Researcher: The target is a helix-turn-helix transcriptional regulator: MYRKRFDEMDCSIARALDEVGEWWTLLIVRECTQGSSRFDEFQSGLGIARNVLTARLERLTELGILERFPIAERANTFGYRLTSKGSDLYPVLVALMQWGDKWLRPNGKPPIELVEHSSGKRVETVEVRGPGREALSYRDVRFAAGPGATKKTRDVIENRNDRVLGERGEDS

The starting design is a 76-residue minibinder: SDEEVVAYLKNDEGYKLVLVKDKDGYFVDIQDPEGRVNAHTQVTKENFEKLIEHFLSPDATYDSAFKLFLELVKNQ

Modelled complex:
């Protein structure tokens, strides 16, 4: 039995990677969440080459992930800040940080923890949740046709779900 | 890199709009009064030359040059 490509899934993740898949992009977004807004702050925070940073800030502005905004009250200088589109990347950053803390710290000890400012409580693990709010693994999830589905999409969904049934039978 | 500062205009608060070029292209820097770079924006050679022409005007100010810079960037 031959595998079909998951073209619809590849399109959405591939589109995201076309925008944020360059090494520096999510690190620049992280700098914004940490208060950086000026070119020199990004450069010193990241150690990034000046020409690379210029191209990345311009690209992120074109993509609508960043926007220029006036830094001073008189408005004849600007910096860069996250848009709502850019701010929606924050859960992705936290999930990536949590994965890196778990698997890539040699001593298993994260150098920085995120806490909610109002309560002082640690930020919980970013999770995929079901209707009952329980955490789901990939073994608990199947594909269903969405509003953008084509006939090819539905064929891919059927084939992918058949594989999940085989995995469930063998792994259980 | 070997940056060349071509010209600048300074406002009364000490901010500078600086025309810079190097091997990678033509840029407009906005510097704060302590010389820190708030923005380093690439412009086309054509737009850089328009900015130089404006800077040579005896009436040019930081504010008029900044307005021209924003207009040029929007349209390139």
């Amino acid at each position: 039995m031959y595998r079909k490509r998951f073209d619809e899934m590849d399109c959405s993740i591939a589109r995201a990677l076309d925008e944020v898949g360059e090494w520096w992009t999510l690190l620049i977004v992280r700098e914004c969440t940490q208060g950086s807004s000026r070119f020199d702050e990004f450069q010193s925070g990241l150690g990034i080459a000046r020409n690379v940073l210029t191209a990345r800030l311009e690209r992120l502005t074109e993509l609508g992930i960043l926007e220029r905004f006036p830094i001073a009250e008189r408005a004849n200088t600007f910096g860069y800040r996250l848009t709502s589109k850019g701010s929606d990347l924050y859960p992705v950053l936290v999930a990536l940080m949590q994965w890196g803390d778990k698997w890539l710290r040699p001593n298993g000890k994260p150098p920085i923890e995120l806490v909610e400012h109002s309560s002082g409580k640690r930020v919980e693990t970013v999770e995929v949740r079901g209707p009952g709010r329980e955490a789901l693994s990939y073994r608990d999830v199947r594909f269903a046709a969405g509003p953008g589905a084509t006939k090819k999409t539905r064929d891919v969904i059927e084939n992918r779900n058949d594989r999940v049934l085989g995995e469930r039978g063998e792994d259980s | 890199s070997d940056e060349e500062v071509v010209a600048y205009l300074k406002n009364d608060e000490g901010y500078k709009l600086v025309l810079v070029k190097d091997k990678d292209g033509y840029f407009v820097d906005i510097q704060d009064p302590e010389g820190r770079v708030n923005a380093h924006t690439q412009v086309t050679k054509e737009n850089f030359e328009k900015l130089i022409e404006h800077f040579l005007s005896p009436d040019a100010t930081y504010d008029s040059a900044f307005k021209l810079f924003l207009e040029l960037v929007k349209n390139q």

Where does it sit?

Modeller: On a patch of target helices, strands and loops, where Phe39 and Phe78 lie among polar residues such as Arg38, Arg50 and Thr77. All structures and binding outcomes here are computed, not measured.

Researcher: Does the binder substitution Ala39Tyr favour complex formation?

Modeller: It is predicted to disfavour it. Ala39, on the binder's fourth strand, rests against target Phe78, while the mutant has no reliable placement, perhaps because tyrosine is too bulky. The starting design remains the reference, our best so far.

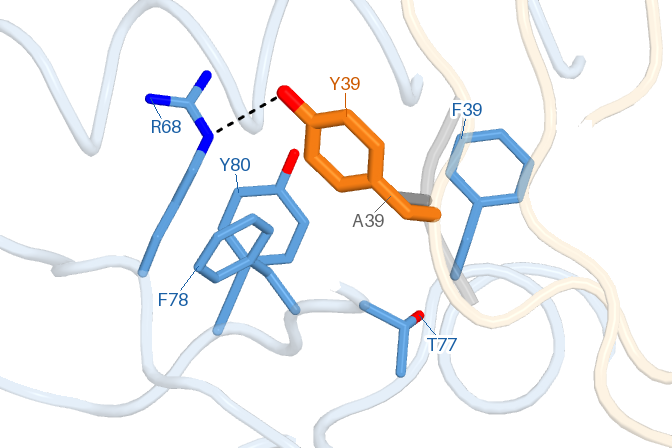
Ala39Tyr near target Phe39, Phe78 and Tyr80, with the old side chain gray, the new one orange and target residues blue. The close-ups each come from a single predicted structure, whose polar contacts are dashed; a bond that most other predictions lack is treated as absent in the text.

Researcher: Is Glu13Leu/Ile30Val likely to gain or lose affinity?

Modeller: Likely neither, so the reference stays. In a binder loop, Leu13 gives up a salt bridge to target Arg74 but lies against Arg74 and Ala75. On the third strand, the smaller Val30 keeps target Thr77 and loses Phe78. These effects may be small or may cancel.

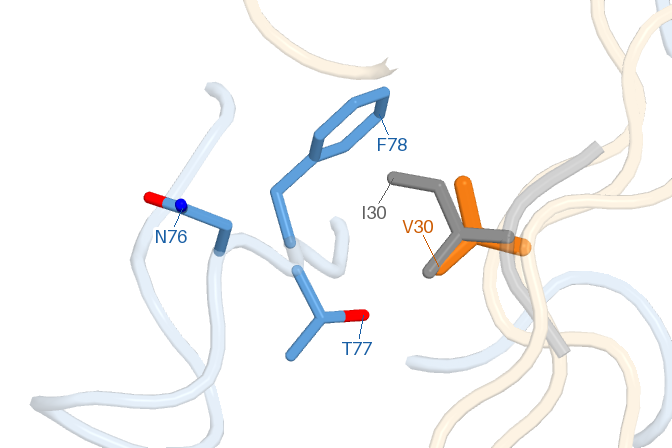
Ile30Val beside target Thr77 and Phe78.

Researcher: How does Arg36Tyr change affinity?

Modeller: It probably leaves it unchanged, and is not kept. The binder's loop Arg36 sits near the similarly charged target Arg38, whereas tyrosine only grazes target Asp40. Removing that repulsion apparently gains little.

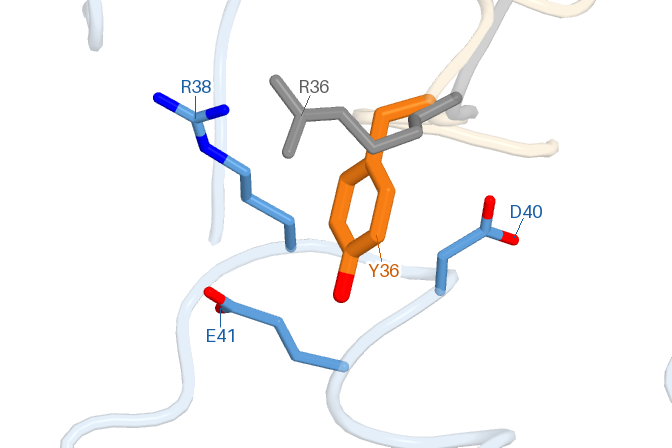
Arg36Tyr near target Arg38, Asp40 and Glu41.

Researcher: Does Phe27Tyr/Thr41Gln bind better than the reference?

Modeller: Yes, predicted binding improves, and this becomes the reference. Binder position 27, on the third strand, goes from brushing target Thr54 to packing against it. On the fourth, Thr41 hardly reaches the target, while the longer Gln41 hydrogen-bonds to target Glu58 and Arg68. An amide can both donate and accept, which may suit that pair, but either substitution could be responsible.

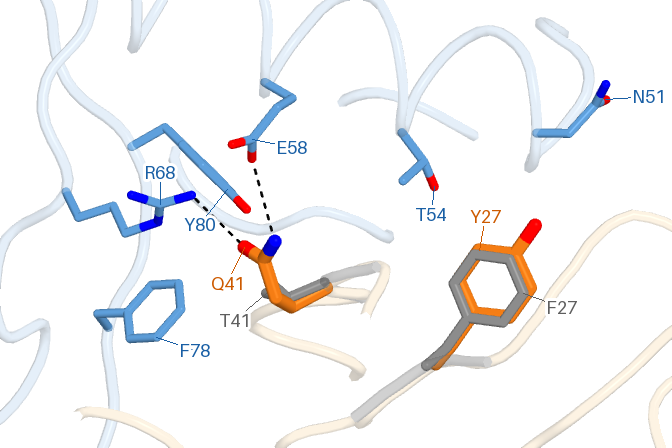
Phe27Tyr/Thr41Gln with target Thr54, Glu58 and Arg68.

Researcher: Does Asn38Tyr/Phe66Met improve recognition?

Modeller: No, modelled recognition worsens. Binder Tyr38 keeps the backbone hydrogen bond to target Phe39 but loses asparagine's bonds to target Arg38 and Thr77. On the binder's second helix, Met66 retains target Asn76 but not Thr77. Packing elsewhere against target Thr54 and Thr77 also goes. The blame cannot be divided between the two.

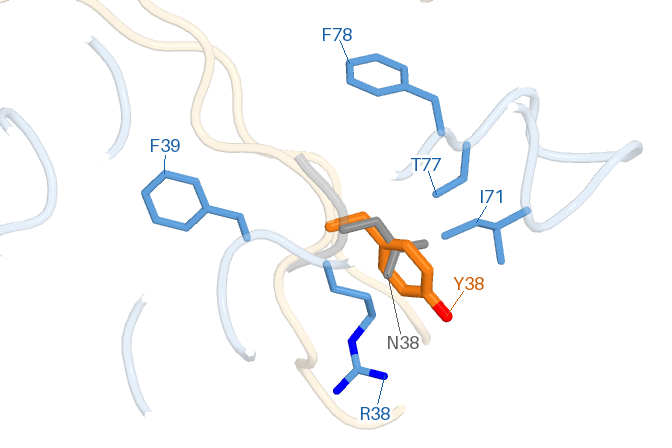
Asn38Tyr among target Arg38, Phe39, Ile71 and Thr77.

Researcher: Is complex formation favoured or disfavoured by Asn11Glu?

Modeller: Disfavoured, in the prediction. Neither residue at this first-strand position makes a lasting target contact, so the contacts do not explain it.

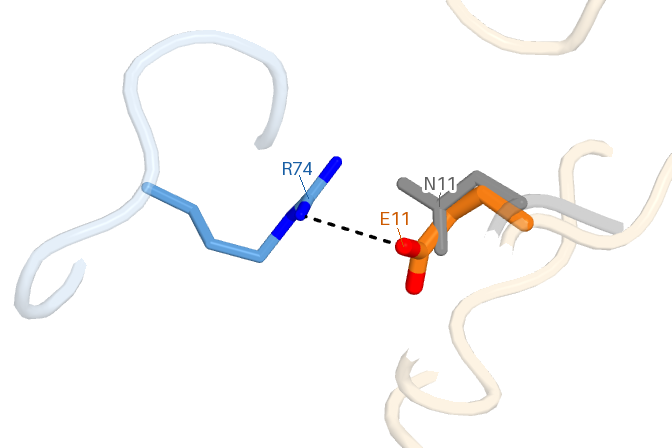
Asn11Glu with target Arg74.

Researcher: Should Phe66Leu gain or lose affinity?

Modeller: It is expected to lose a great deal. Binder Phe66 lies against target Asn76 and Thr77, and with leucine no convincing complex emerges. The broad, flat ring may provide packing that a smaller, branched side chain cannot.

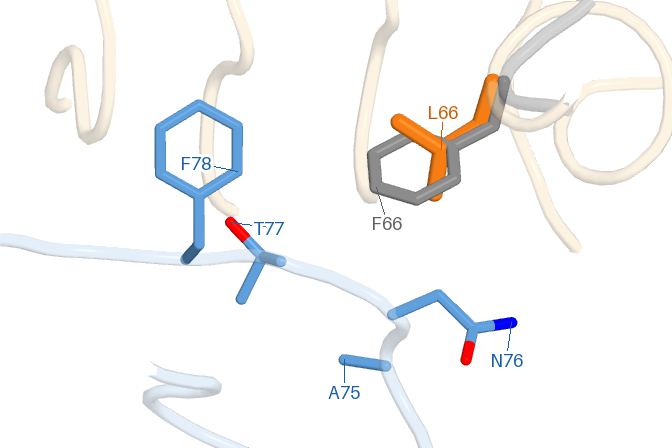
Phe66Leu near target Asn76, Thr77 and Phe78.

Researcher: What does Ile30Gln/Arg36Asp do to affinity?

Modeller: It probably lowers it sharply. In the reference, Ile30 touches target Thr77 and Phe78, while Arg36 lies against target Arg38 and forms a salt bridge with Glu41. The mutant's position is uncertain. A polar amide in a hydrophobic contact could be costly, as could the charge reversal near target Glu41.

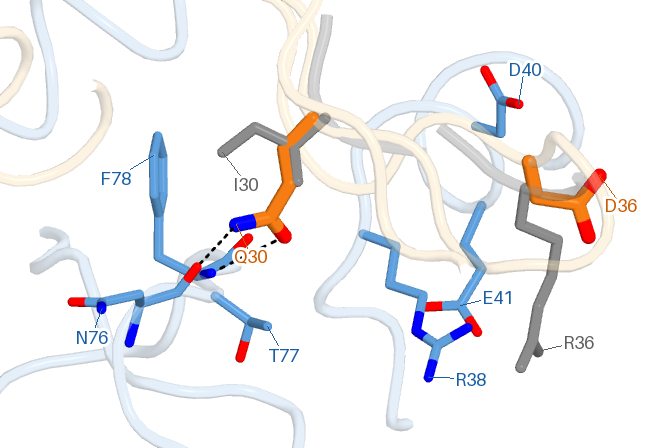
Ile30Gln/Arg36Asp with target Arg38, Glu41, Thr77 and Phe78.

Researcher: Compared with the reference, does Ala39Trp improve binding?

Modeller: No, predicted binding declines. Alanine's contact with target Phe78 gives way to an unreliable placement, again suggesting little room for a large ring.

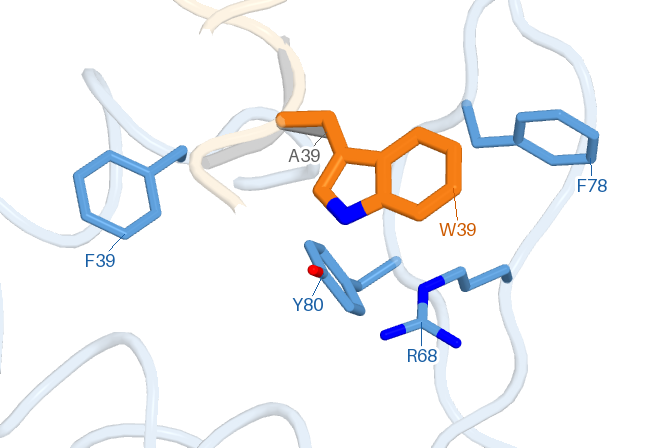
Ala39Trp near target Arg68, Phe78 and Tyr80.

Researcher: Does Ala39Tyr improve recognition now that the binder carries Tyr27 and Gln41?

Modeller: No, computed recognition worsens. This time tyrosine is accommodated, reaching target Arg68 and Tyr80 as well as Phe78, and some contacts form elsewhere. However, binder Ile30 loses target Phe78, and binder Gln41 loses its hydrogen bond to Arg68. The ring seems to gain contacts at its neighbours' expense.

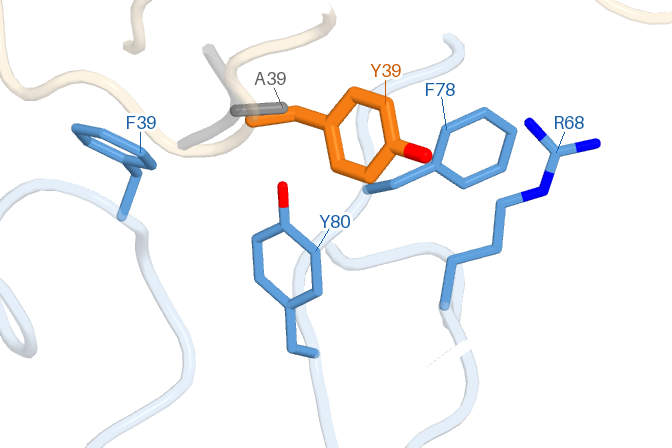
Ala39Tyr beside target Arg68, Phe78 and Tyr80.

Researcher: Does Asp32Ala/Phe69Tyr favour or disfavour the complex?

Modeller: It strongly disfavours it, by prediction. The binder's loop Asp32 forms a salt bridge with target Arg38, and its helical Phe69 meets target Phe78. The mutant has no dependable docking. Losing the charge pair, burying a hydroxyl, or both might explain this.

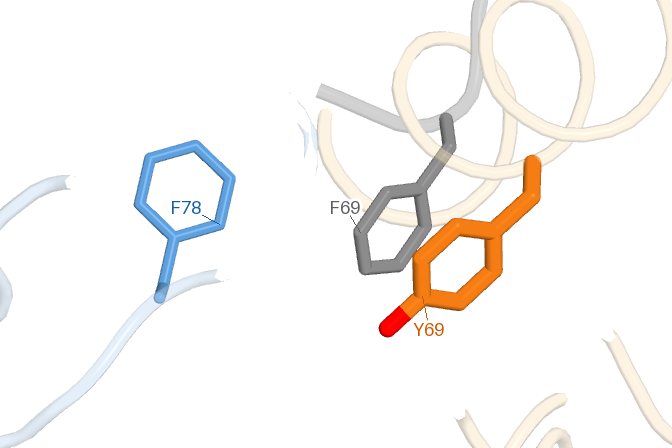
Phe69Tyr beside target Phe78.

Researcher: Would Glu13Thr/Tyr27Phe gain or lose affinity?

Modeller: Likely neither; predicted affinity holds, and the reference keeps Glu13 and Tyr27. Position 13 loses a faint contact with target Arg74, and Phe27 again only skims target Thr54. This hints that Gln41 supplies more of the earlier gain, although the accompanying substitution clouds the comparison.

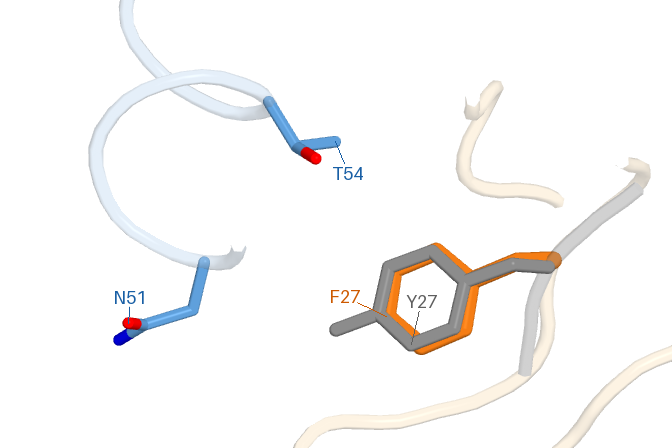
Tyr27Phe near target Asn51 and Thr54.

Researcher: How does Glu3Asn affect affinity?

Modeller: It probably lowers it. Binder Glu3 lies along target Arg50 in a salt bridge, while the shorter, neutral asparagine scarcely reaches it. Other contacts shift too, with binder Tyr27 and His40 losing their packing against target Thr54, so the charge pair may anchor this region.

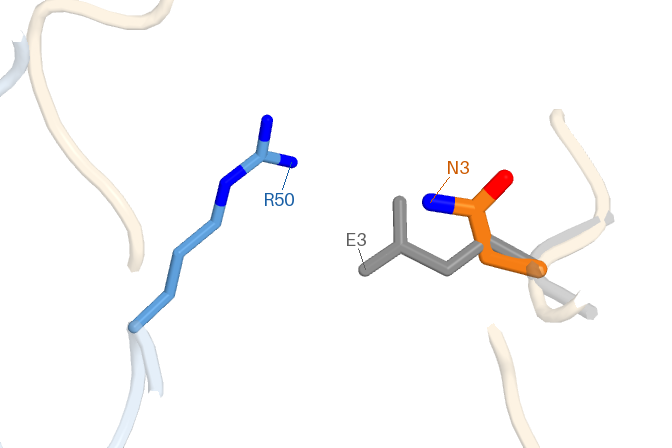
Glu3Asn near target Arg50, with the old binder laid onto the new pose.

Researcher: Does Ile30Leu improve on the reference's binding?

Modeller: Yes, modelled binding improves, and this mutant becomes the reference. Both side chains touch target Thr77 and Phe78, so the contacts alone do not explain the gain. Leucine branches farther from the backbone and may fit better.

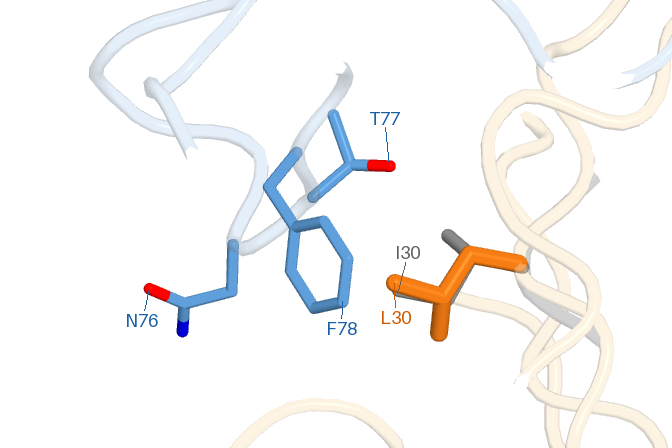
Ile30Leu beside target Asn76, Thr77 and Phe78.

Researcher: Does His40Val confer better recognition?

Modeller: Yes, predicted recognition improves, and the substitution is kept. On the binder's fourth strand, His40 touches target Phe39 and hydrogen-bonds with Arg50 and Thr54; valine simply packs against Phe39 and Arg50. Binder Tyr27, Ala39 and Tyr62 gain contact with target Arg50, Tyr80 and Ala75 respectively, while binder Tyr62 and Asp63 lose hydrogen bonds to target Asn76. Valine suits strands, and closer packing may outweigh the lost bonds.

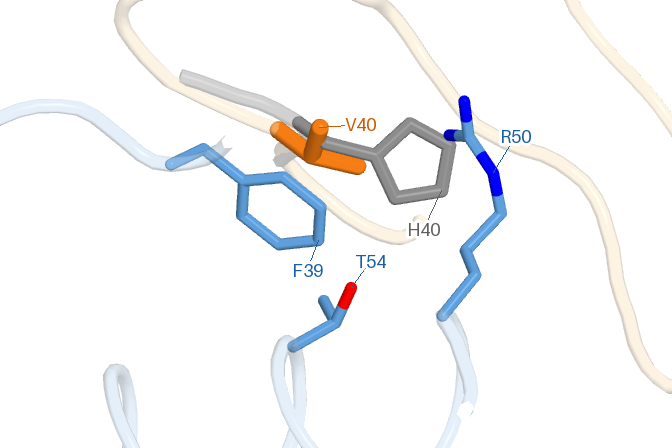
His40Val with target Phe39, Arg50 and Thr54.

Researcher: Which design is best overall?

Modeller: The one carrying Phe27Tyr/Ile30Leu/His40Val/Thr41Gln, predicted to bind far better than the start, with a confidently modelled interface: SDEEVVAYLKNDEGYKLVLVKDKDGYYVDLQDPEGRVNAVQQVTKENFEKLIEHFLSPDATYDSAFKLFLELVKNQ

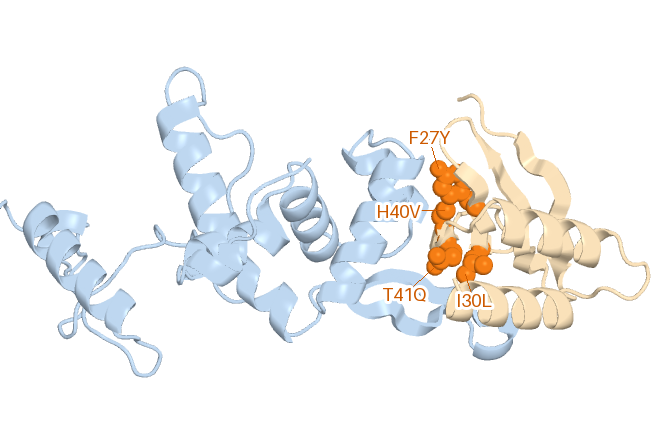
The whole final complex, with the target pale blue, the binder pale orange and the changed side chains as orange spheres.

Researcher: What does this target want from a binder?

Modeller: The predictions favour compact hydrophobic side chains at its phenylalanines: binder Leu30 and a small Ala39 against target Phe78, and binder Val40 against target Phe39. Binder Val37 and Asn38 pair with the target's backbone, and aromatic Phe66 appears worth keeping near target Asn76.

Around this core, they favour complementary polar groups, most clearly binder Glu3 opposite target Arg50. Support for binder Asp32 and Asn38 at target Arg38, binder Gln41 at target Arg68, and retaining binder Phe69 comes from paired substitutions, so it is less certain.

On the binder, they argue against large rings at 39, leucine at 66, asparagine at 3, glutamate at 11, and a polar residue at 30 combined with an acid at 36.